Designing a nanobody against a bacterial response regulator

The target is a response regulator from Pseudomonadota, possibly just one domain of it. The site is mostly helical, with hydrophobic patches among charged side chains and an acidic loop alongside.

Target sequence: MIKNHFIIAIVDDDIRLLESMEDLLESAGYNVCCYHSAVSLLRKGMSDIDLIITDISMPEMDGFELMKIVRRISPKTPVFLITGRHEIADQRRAQEVSYLFRKPFDEKELLTAIGKVLHEHLEED

Starting nanobody: EVQLVESGGGLVQPGGSLRLSCAASGSTFGSLIMAWYRQAPGKGRELVAGIARLGIEFYADSVKGRFTISRDNAKNTLYLQMNSLRPEDTAVYYCAFEEFRGGGLSSTEYWGQGTLVTVSS

This is the structural model for those sequences.
Amino acid sequence: MIKNHFIIAIVDDDIRLLESMEDLLESAGYNVCCYHSAVSLLRKGMSDIDLIITDISMPEMDGFELMKIVRRISPKTPVFLITGRHEIADQRRAQEVSYLFRKPFDEKELLTAIGKVLHEHLEED
Amino acid sequence: EVQLVESGGGLVQPGGSLRLSCAASGSTFGSLIMAWYRQAPGKGRELVAGIARLGIEFYADSVKGRFTISRDNAKNTLYLQMNSLRPEDTAVYYCAFEEFRGGGLSSTEYWGQGTLVTVSS
């Protein structure tokens, strides 16, 4: 399989989801780094990460908190949020983010969004 | 409501050191981010260093290894230790706290008035 140069970080405390998303994204040609918490991502650093995909509900630091911190540290790095909840408050809270995906997510929809964002990111002025 | 008061700025020669302090009034140490920003004349405001919740520190590349951020929860004070200062560090330095509560997207930013740091021969 030919991999592109993009590095996608996946952040979720659910190991089964990390494994399934890693398989999906690697089969699509992306390089993937998995993190079991927002804190582990932030402590390891975000150098060379092109996209972050994070669950919202996580212990210690949730996905909204992570997104806010990423906006301050690395404002060019896009962040996708994943939720298992269909609460209207989560949808309203996500209005400031480019992408919110509900579990179980449509694999084609996710891959299309990733491709669009990474293409736009590289062609940005 | 939170009020932030910076102190510790001044004139220093290249290679010197300064320690900035930001005293916060009010209960703010549940804040998502506590940070120092700076603005040089004719330039935009830029992040210098910050502490995220749970004690995670981050630094701009230009100051990494020279500046150290820290906090004292008992004194409700954020610090920036600036070592090996260079003329390009000359700027007004601002303390900023950002509160982000779980369950909401809105955040409240609190800013100090700024303290001038001049690094000159």
């Amino acid at each position: 399989m030919i991999k592109n140069h993009f590095i996608i970080a996946i952040v979720d405390d659910d190991i089964r989801l990390l494994e399934s998303m890693e398989d999906l994204l690697e089969s699509a040609g992306y390089n993937v780094c998995c993190y079991h918490s927002a804190v582990s991502l932030l402590r390891k650093g975000m150098s060379d990460i092109d996209l972050i995909i994070t669950d919202i509900s996580m212990p210690e630091m949730d996905g909204f908190e992570l997104m806010k911190i990423v906006r301050r540290i690395s404002p060019k790095t896009p962040v996708f949020l994943i939720t298992g909840r269909h609460e209207i408050a989560d949808q309203r809270r996500a209005q400031e983010v480019s992408y919110l995906f509900r579990k179980p997510f449509d694999e084609k929809e996710l891959l299309t969004a990733i491709g669009k964002v990474l293409h736009e990111h590289l062609e940005e002025d | 409501e939170v009020q932030l008061v910076e102190s510790g700025g001044g004139l220093v020669q290249p290679g010197g050191s300064l320690r900035l302090s930001c005293a916060a009034s009010g209960s703010t140490f549940g804040s998502l981010i506590m940070a120092w920003y700076r603005q040089a004349p004719g330039k935009g405001r830029e992040l210098v260093a910050g502490i995220a919740r749970l004690g995670i520190e981050f630094y701009a590349d230009s100051v990494k290894g020279r500046f150290t951020i820290s906090r004292d929860n008992a004194k409700n004070t954020l610090y920036l230790q600036m070592n090996s200062l260079r003329p390009e560090d000359t700027a007004v330095y601002y303390c900023a706290f950002e509160e982000f509560r779980g369950g909401g997207l809105s955040s409240t930013e609190y800013w100090g008035q700024g303290t001038l740091v001049t690094v000159s021969s």

No affinity measurements support these outcomes; they and the structures are computed predictions. Numbering is sequential along each chain, not by an antibody scheme. Every substitution is in the binder, and each mutant is made from and compared with the template, the best design so far.

1. Q: Binder F58 in CDR2 contacts target I73, and L105 in CDR3 contacts target F64 and M67. Can the F58V, L105Y mutant out-bind the starting template? A: No, it is predicted to tie, so the template stays. V58 still reaches target I73, Y105 shifts to target R92 and R93, and binder I33 loses target I69. The substitutions may be neutral or may offset each other.

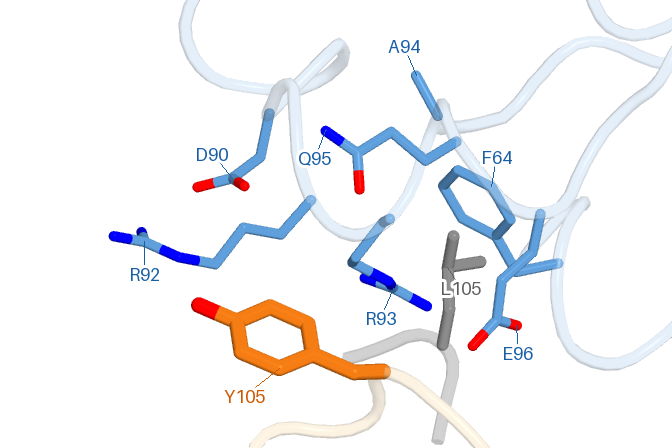
L105Y near target F64, R92 and R93, with the old side chain gray, the new one orange and target residues blue. Here and below, any dashes link polar atoms that lie close in one sampled model; the text counts only contacts that most of the models share.

2. Q: Binder E109 in CDR3 forms a salt bridge with target R72. Is E109R worth pursuing? A: Yes, it is predicted to bind better and becomes the template. R109 puts a positive charge near target R72, which would normally repel it, while binder L105 gains target E96. The contacts do not clearly explain the improvement.

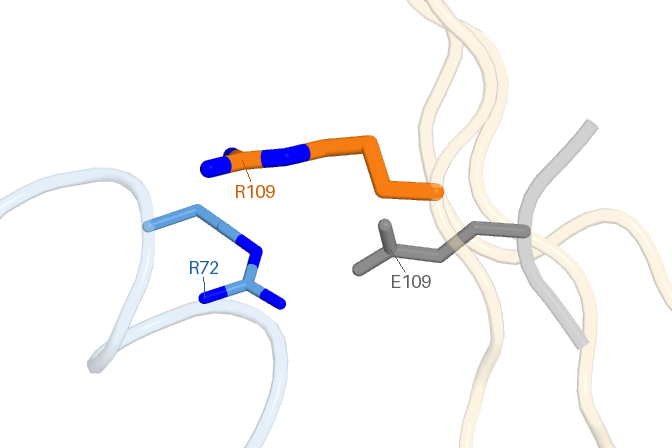
E109R beside target R72.

3. Q: Binder L54 in CDR2 rests against target E60 and M61. Does L54T bind more tightly or more loosely? A: More loosely, by prediction, and it is dropped. Threonine only grazes those residues, probably being too short. Binder L47 and F58 gain contacts, but L32 and A52 lose target I69, and I33 loses target R72.

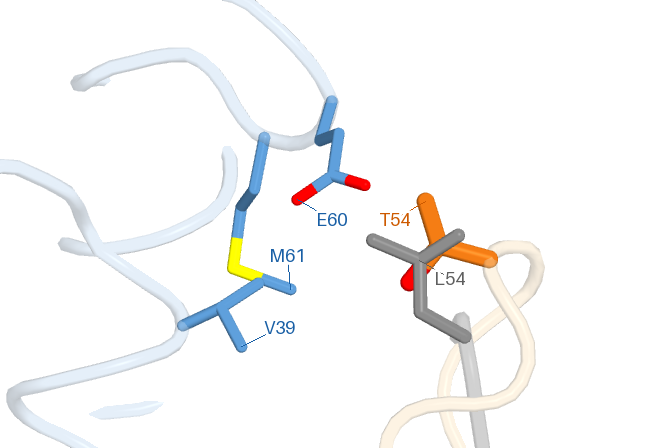
L54T with target V39, E60 and M61.

4. Q: Binder I56 in CDR2 lies against target V39 and L42. After I56D, is binding more or less avid? A: Far less avid, the model suggests, so the template stands. No reliable pose emerges. Burying a carboxylate against this hydrophobic patch is probably costly.

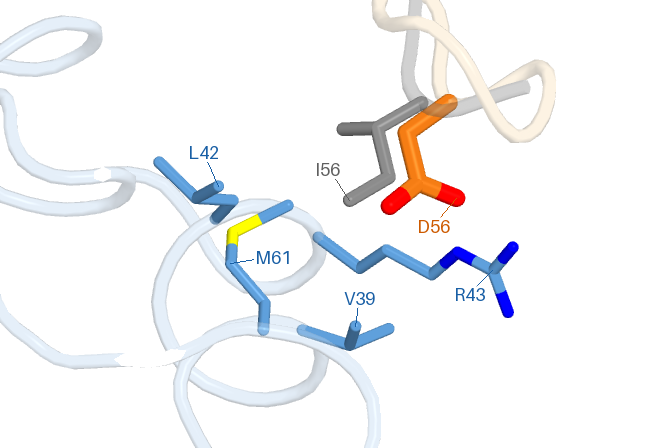
I56D laid onto the earlier design's pose, near target V39 and L42.

5. Q: Binder L105 touches target F64, M67, K68 and E96, with backbone hydrogen bonds to the last two. Does L105P lose or gain affinity? A: Neither, as predicted, and it is not kept. Proline contacts target F64, E96 and V97 and keeps only the bond to K68. Retaining some hydrophobic contact may suffice here.

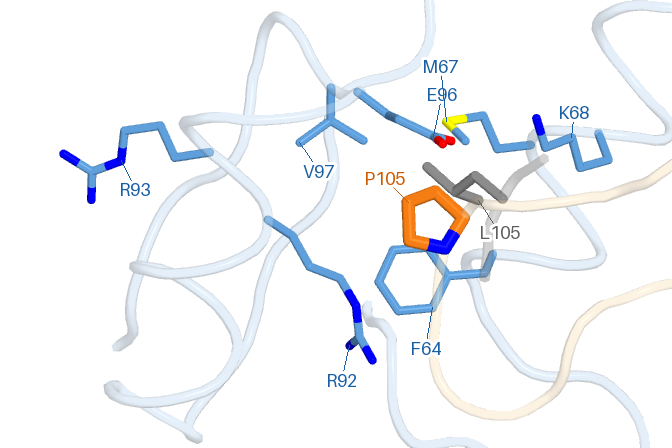
L105P with target F64, K68, E96 and V97.

6. Q: Binder L54 sits against target E60 and M61. Can L54I out-bind the template? A: No, it is predicted to fall short and is set aside. Isoleucine moves to target V39 and L42, binder I56 loses V39, and binder L105 loses its backbone bond to target K68. As with threonine, branching close to the backbone may fit poorly.

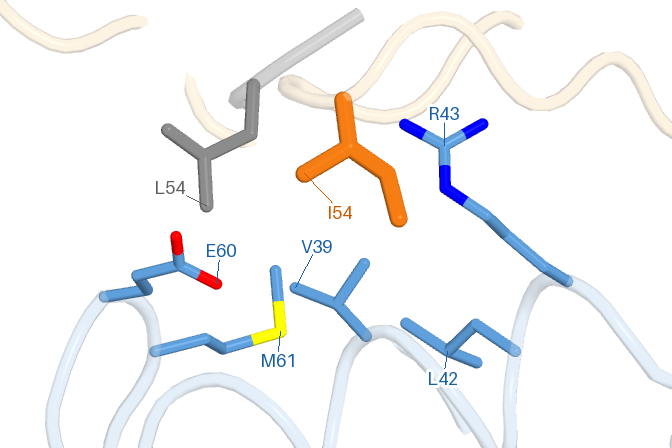
L54I with target V39, L42, E60 and M61.

7. Q: Binder F58 meets target I73. Is F58L worth pursuing? A: No, it is predicted to bind worse, so F58 stays. Leucine touches target L42 and I73, and binder L47 also reaches I73, but binder A52 loses target I69. The changed shape may disturb neighboring packing.

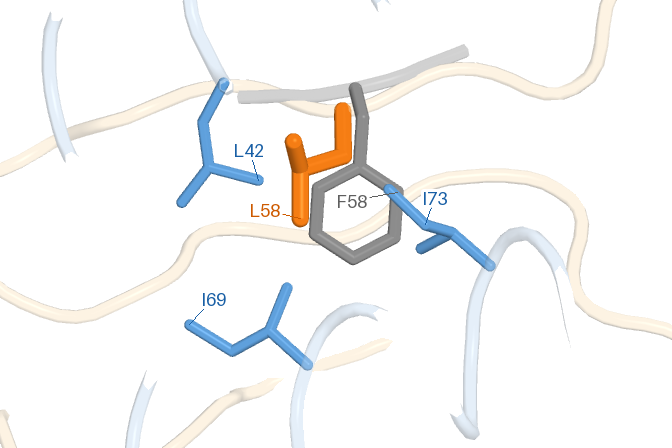
F58L with target L42, I69 and I73.

8. Q: Binder S106 in CDR3 only brushes target K68 and E96. Does S106R bind more tightly or more loosely? A: Neither; predicted binding is about the same, and the template stays. Arginine merely grazes target E96, forming no salt bridge, and binder F100 loses target E65. This position seems peripheral.

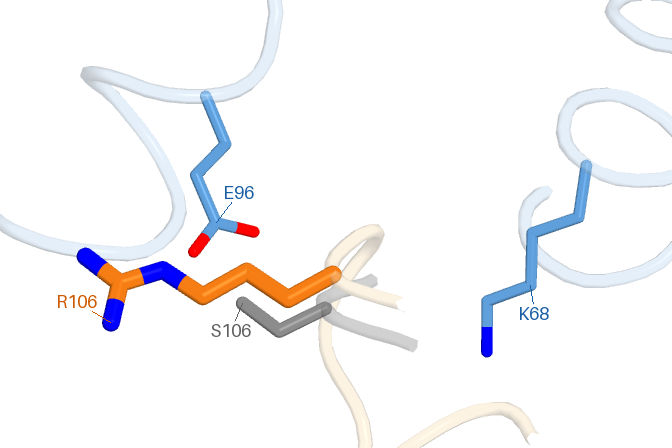
S106R near target K68 and E96.

9. Q: Binder G104 skims target R93, while L105 contacts target F64, M67, K68 and E96. After G104Q and L105I, is binding more or less avid? A: More avid, the model suggests, and both enter the template. Both residues hydrogen-bond to target K68 through their backbones, and I105 nestles against target F64 and R93. The added bond may steady CDR3, though neither substitution can be credited alone.

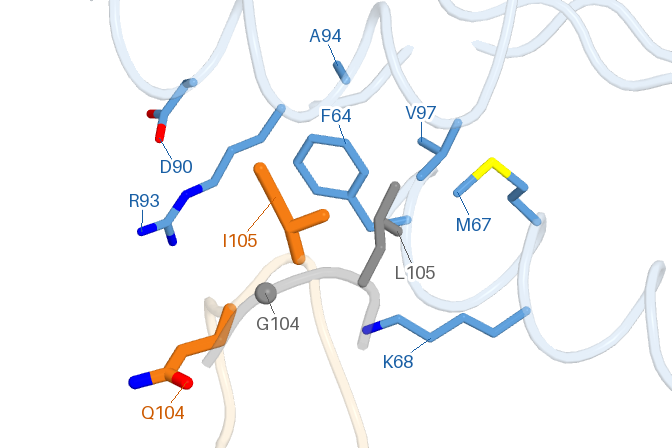
G104Q and L105I with target F64, K68 and R93.

10. Q: Binder S107 grazes target K68, and R109 lies against target R72. Does the S107Y, R109E mutant lose or gain affinity? A: It loses predicted affinity and is discarded. Y107 contacts target K68 and E109 restores the salt bridge, but binder Q104 loses its bond to K68. The result agrees with mutant 2 in favoring arginine, although the tyrosine could also be responsible.

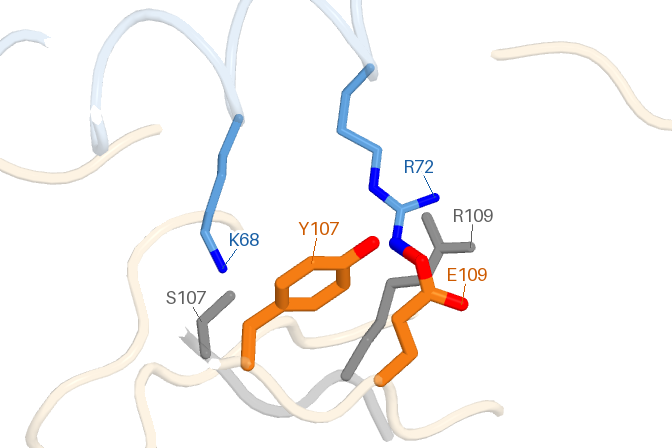
S107Y and R109E with target K68 and R72.

11. Q: Binder L54 touches target E60 and makes a backbone hydrogen bond to target R43, while F58 contacts target I73. Can the L54N, F58N mutant out-bind the template? A: No, it is predicted to fall far short and is dropped. The model cannot place it with confidence. Making two hydrophobic side chains polar probably strips away packing, but their shares cannot be separated.

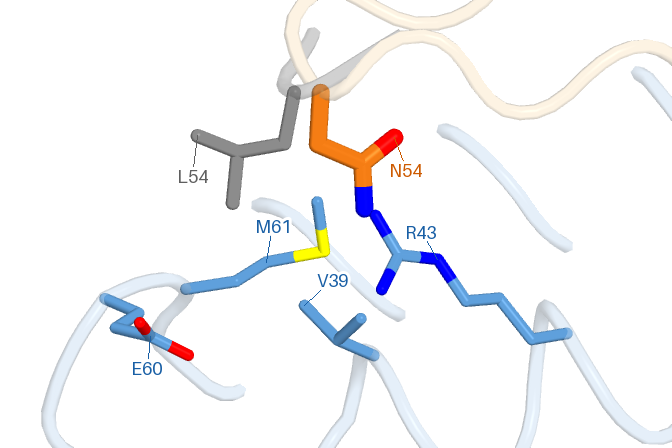
L54N laid onto the earlier design's pose, near target R43, E60 and M61.

12. Q: Binder I56 contacts target V39 and L42, while G102 in CDR3 has no stable partner. Is the I56V, G102R mutant worth pursuing? A: Yes, it is predicted to bind better and becomes the template. V56 retains target L42, while R102 forms a salt bridge with target E65 and a hydrogen bond to the target E60 backbone. Arginine plausibly suits this acidic patch, though neither substitution is tested alone.

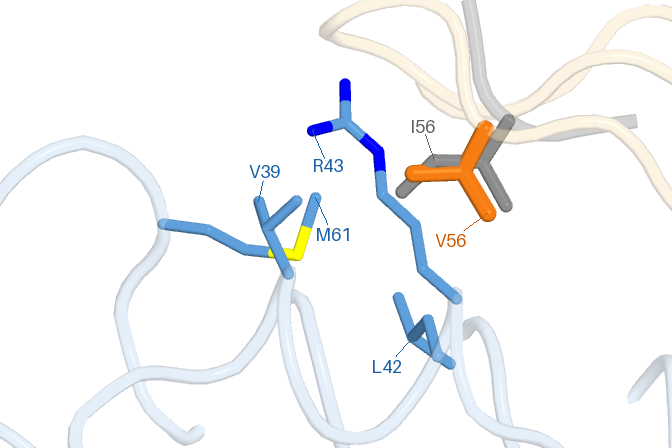
I56V with target V39 and L42.

13. Q: Binder F58 still touches target I73. On this template, does F58L bind more tightly or more loosely? A: Far more loosely, by prediction, and it is again dropped. Leucine keeps target I73 and binder L47 joins it, but binder I33 loses target I69. Both leucine mutants cost a contact with I69, yet so does the tie containing F58V, so that loss is an incomplete explanation.

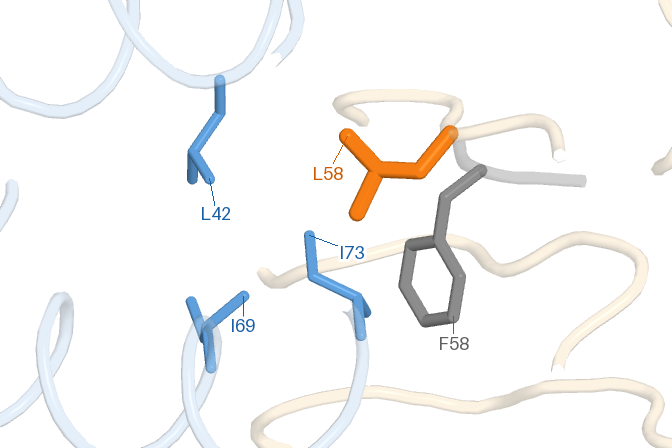
F58L with target L42, I69 and I73.

14. Q: Binder F100 in CDR3 leans on target E65. After F100M, is binding more or less avid? A: Apparently neither; modelled binding is similar, and F100 stays. Methionine reaches target F64, E65 and K68, binder E98 gains K68, and binder R102 adds a salt bridge with target D62. Flexible methionine may simply do the ring's job equally well.

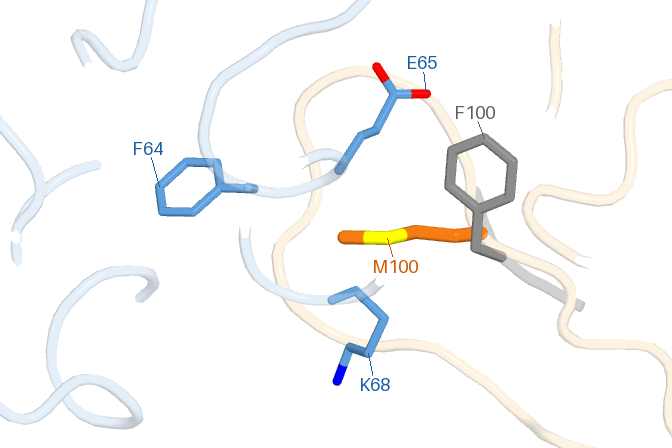
F100M with target F64, E65 and K68.

15. Q: Binder I33 in CDR1 presses against target I69 and R72. Does I33Q lose or gain affinity? A: It loses heavily in predicted affinity and is discarded. No dependable pose is found. A polar amide is probably a poor cover for hydrophobic I69 at the center of the site.

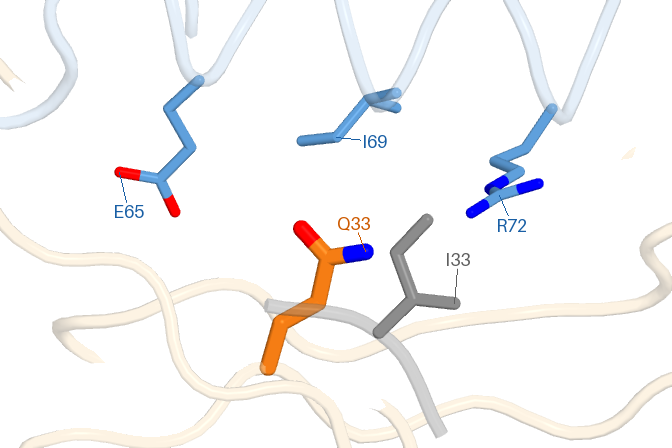
I33Q with target E65, I69 and R72.

16. Q: Binder F100 touches target E65, and R101 makes no lasting contact. Can the F100M, R101Y mutant out-bind the template? A: No, the prediction is a tie, so neither is kept. The gains of mutant 14 recur, binder R102 also hydrogen-bonds to the backbone of target M58, and binder L54 loses target M61. Y101 finds no steady partner, which probably explains its lack of effect.

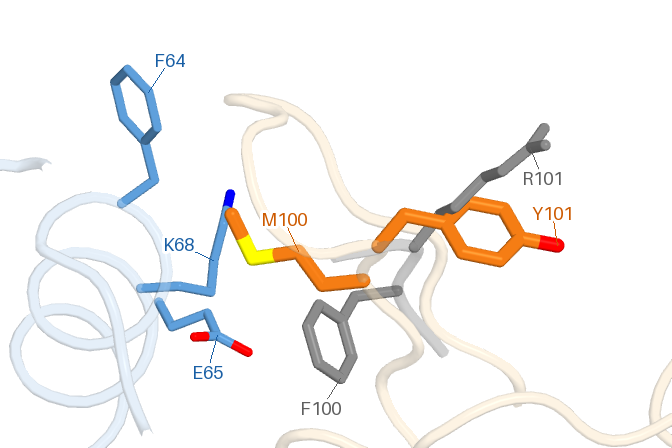
F100M and R101Y with target F64, E65 and K68.

The best design is mutant 12, carrying I56V, G102R, G104Q, L105I and E109R. It is predicted to bind far better than the start, with moderate confidence in the modelled interface.

Final nanobody: EVQLVESGGGLVQPGGSLRLSCAASGSTFGSLIMAWYRQAPGKGRELVAGIARLGVEFYADSVKGRFTISRDNAKNTLYLQMNSLRPEDTAVYYCAFEEFRRGQISSTRYWGQGTLVTVSS

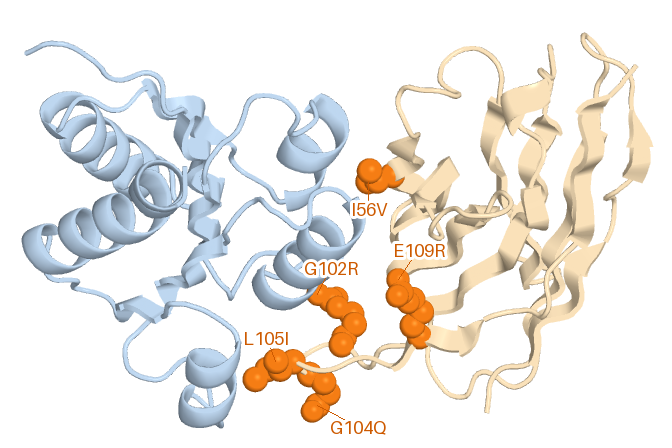
The final complex, with the target pale blue, the binder pale orange and side chains that differ from the start as orange spheres.

The predictions favor a hydrophobic core from CDR1 and CDR2. Binder L32, I33 and A52 cover target I69, L54 meets the target's E60 and M61 loop, a small aliphatic residue at 56 meets target L42, and F58 meets target I73.

Around that core, the favored design sets binder R53 and R102 against target E60 and E65, and binder E98 against target R72. The backbone at binder 104 and 105 bonds to target K68, with I105 against target F64 and V97. Arginine is favored over glutamate at binder 109 despite the like charge, while 100, 101, 105 and 106 appear tolerant of the changes tried.

The predictions argue against polar or charged replacements at binder 33, 54 and 56, isoleucine at 54 and leucine at 58. Extra contacts alone do not ensure better predicted binding.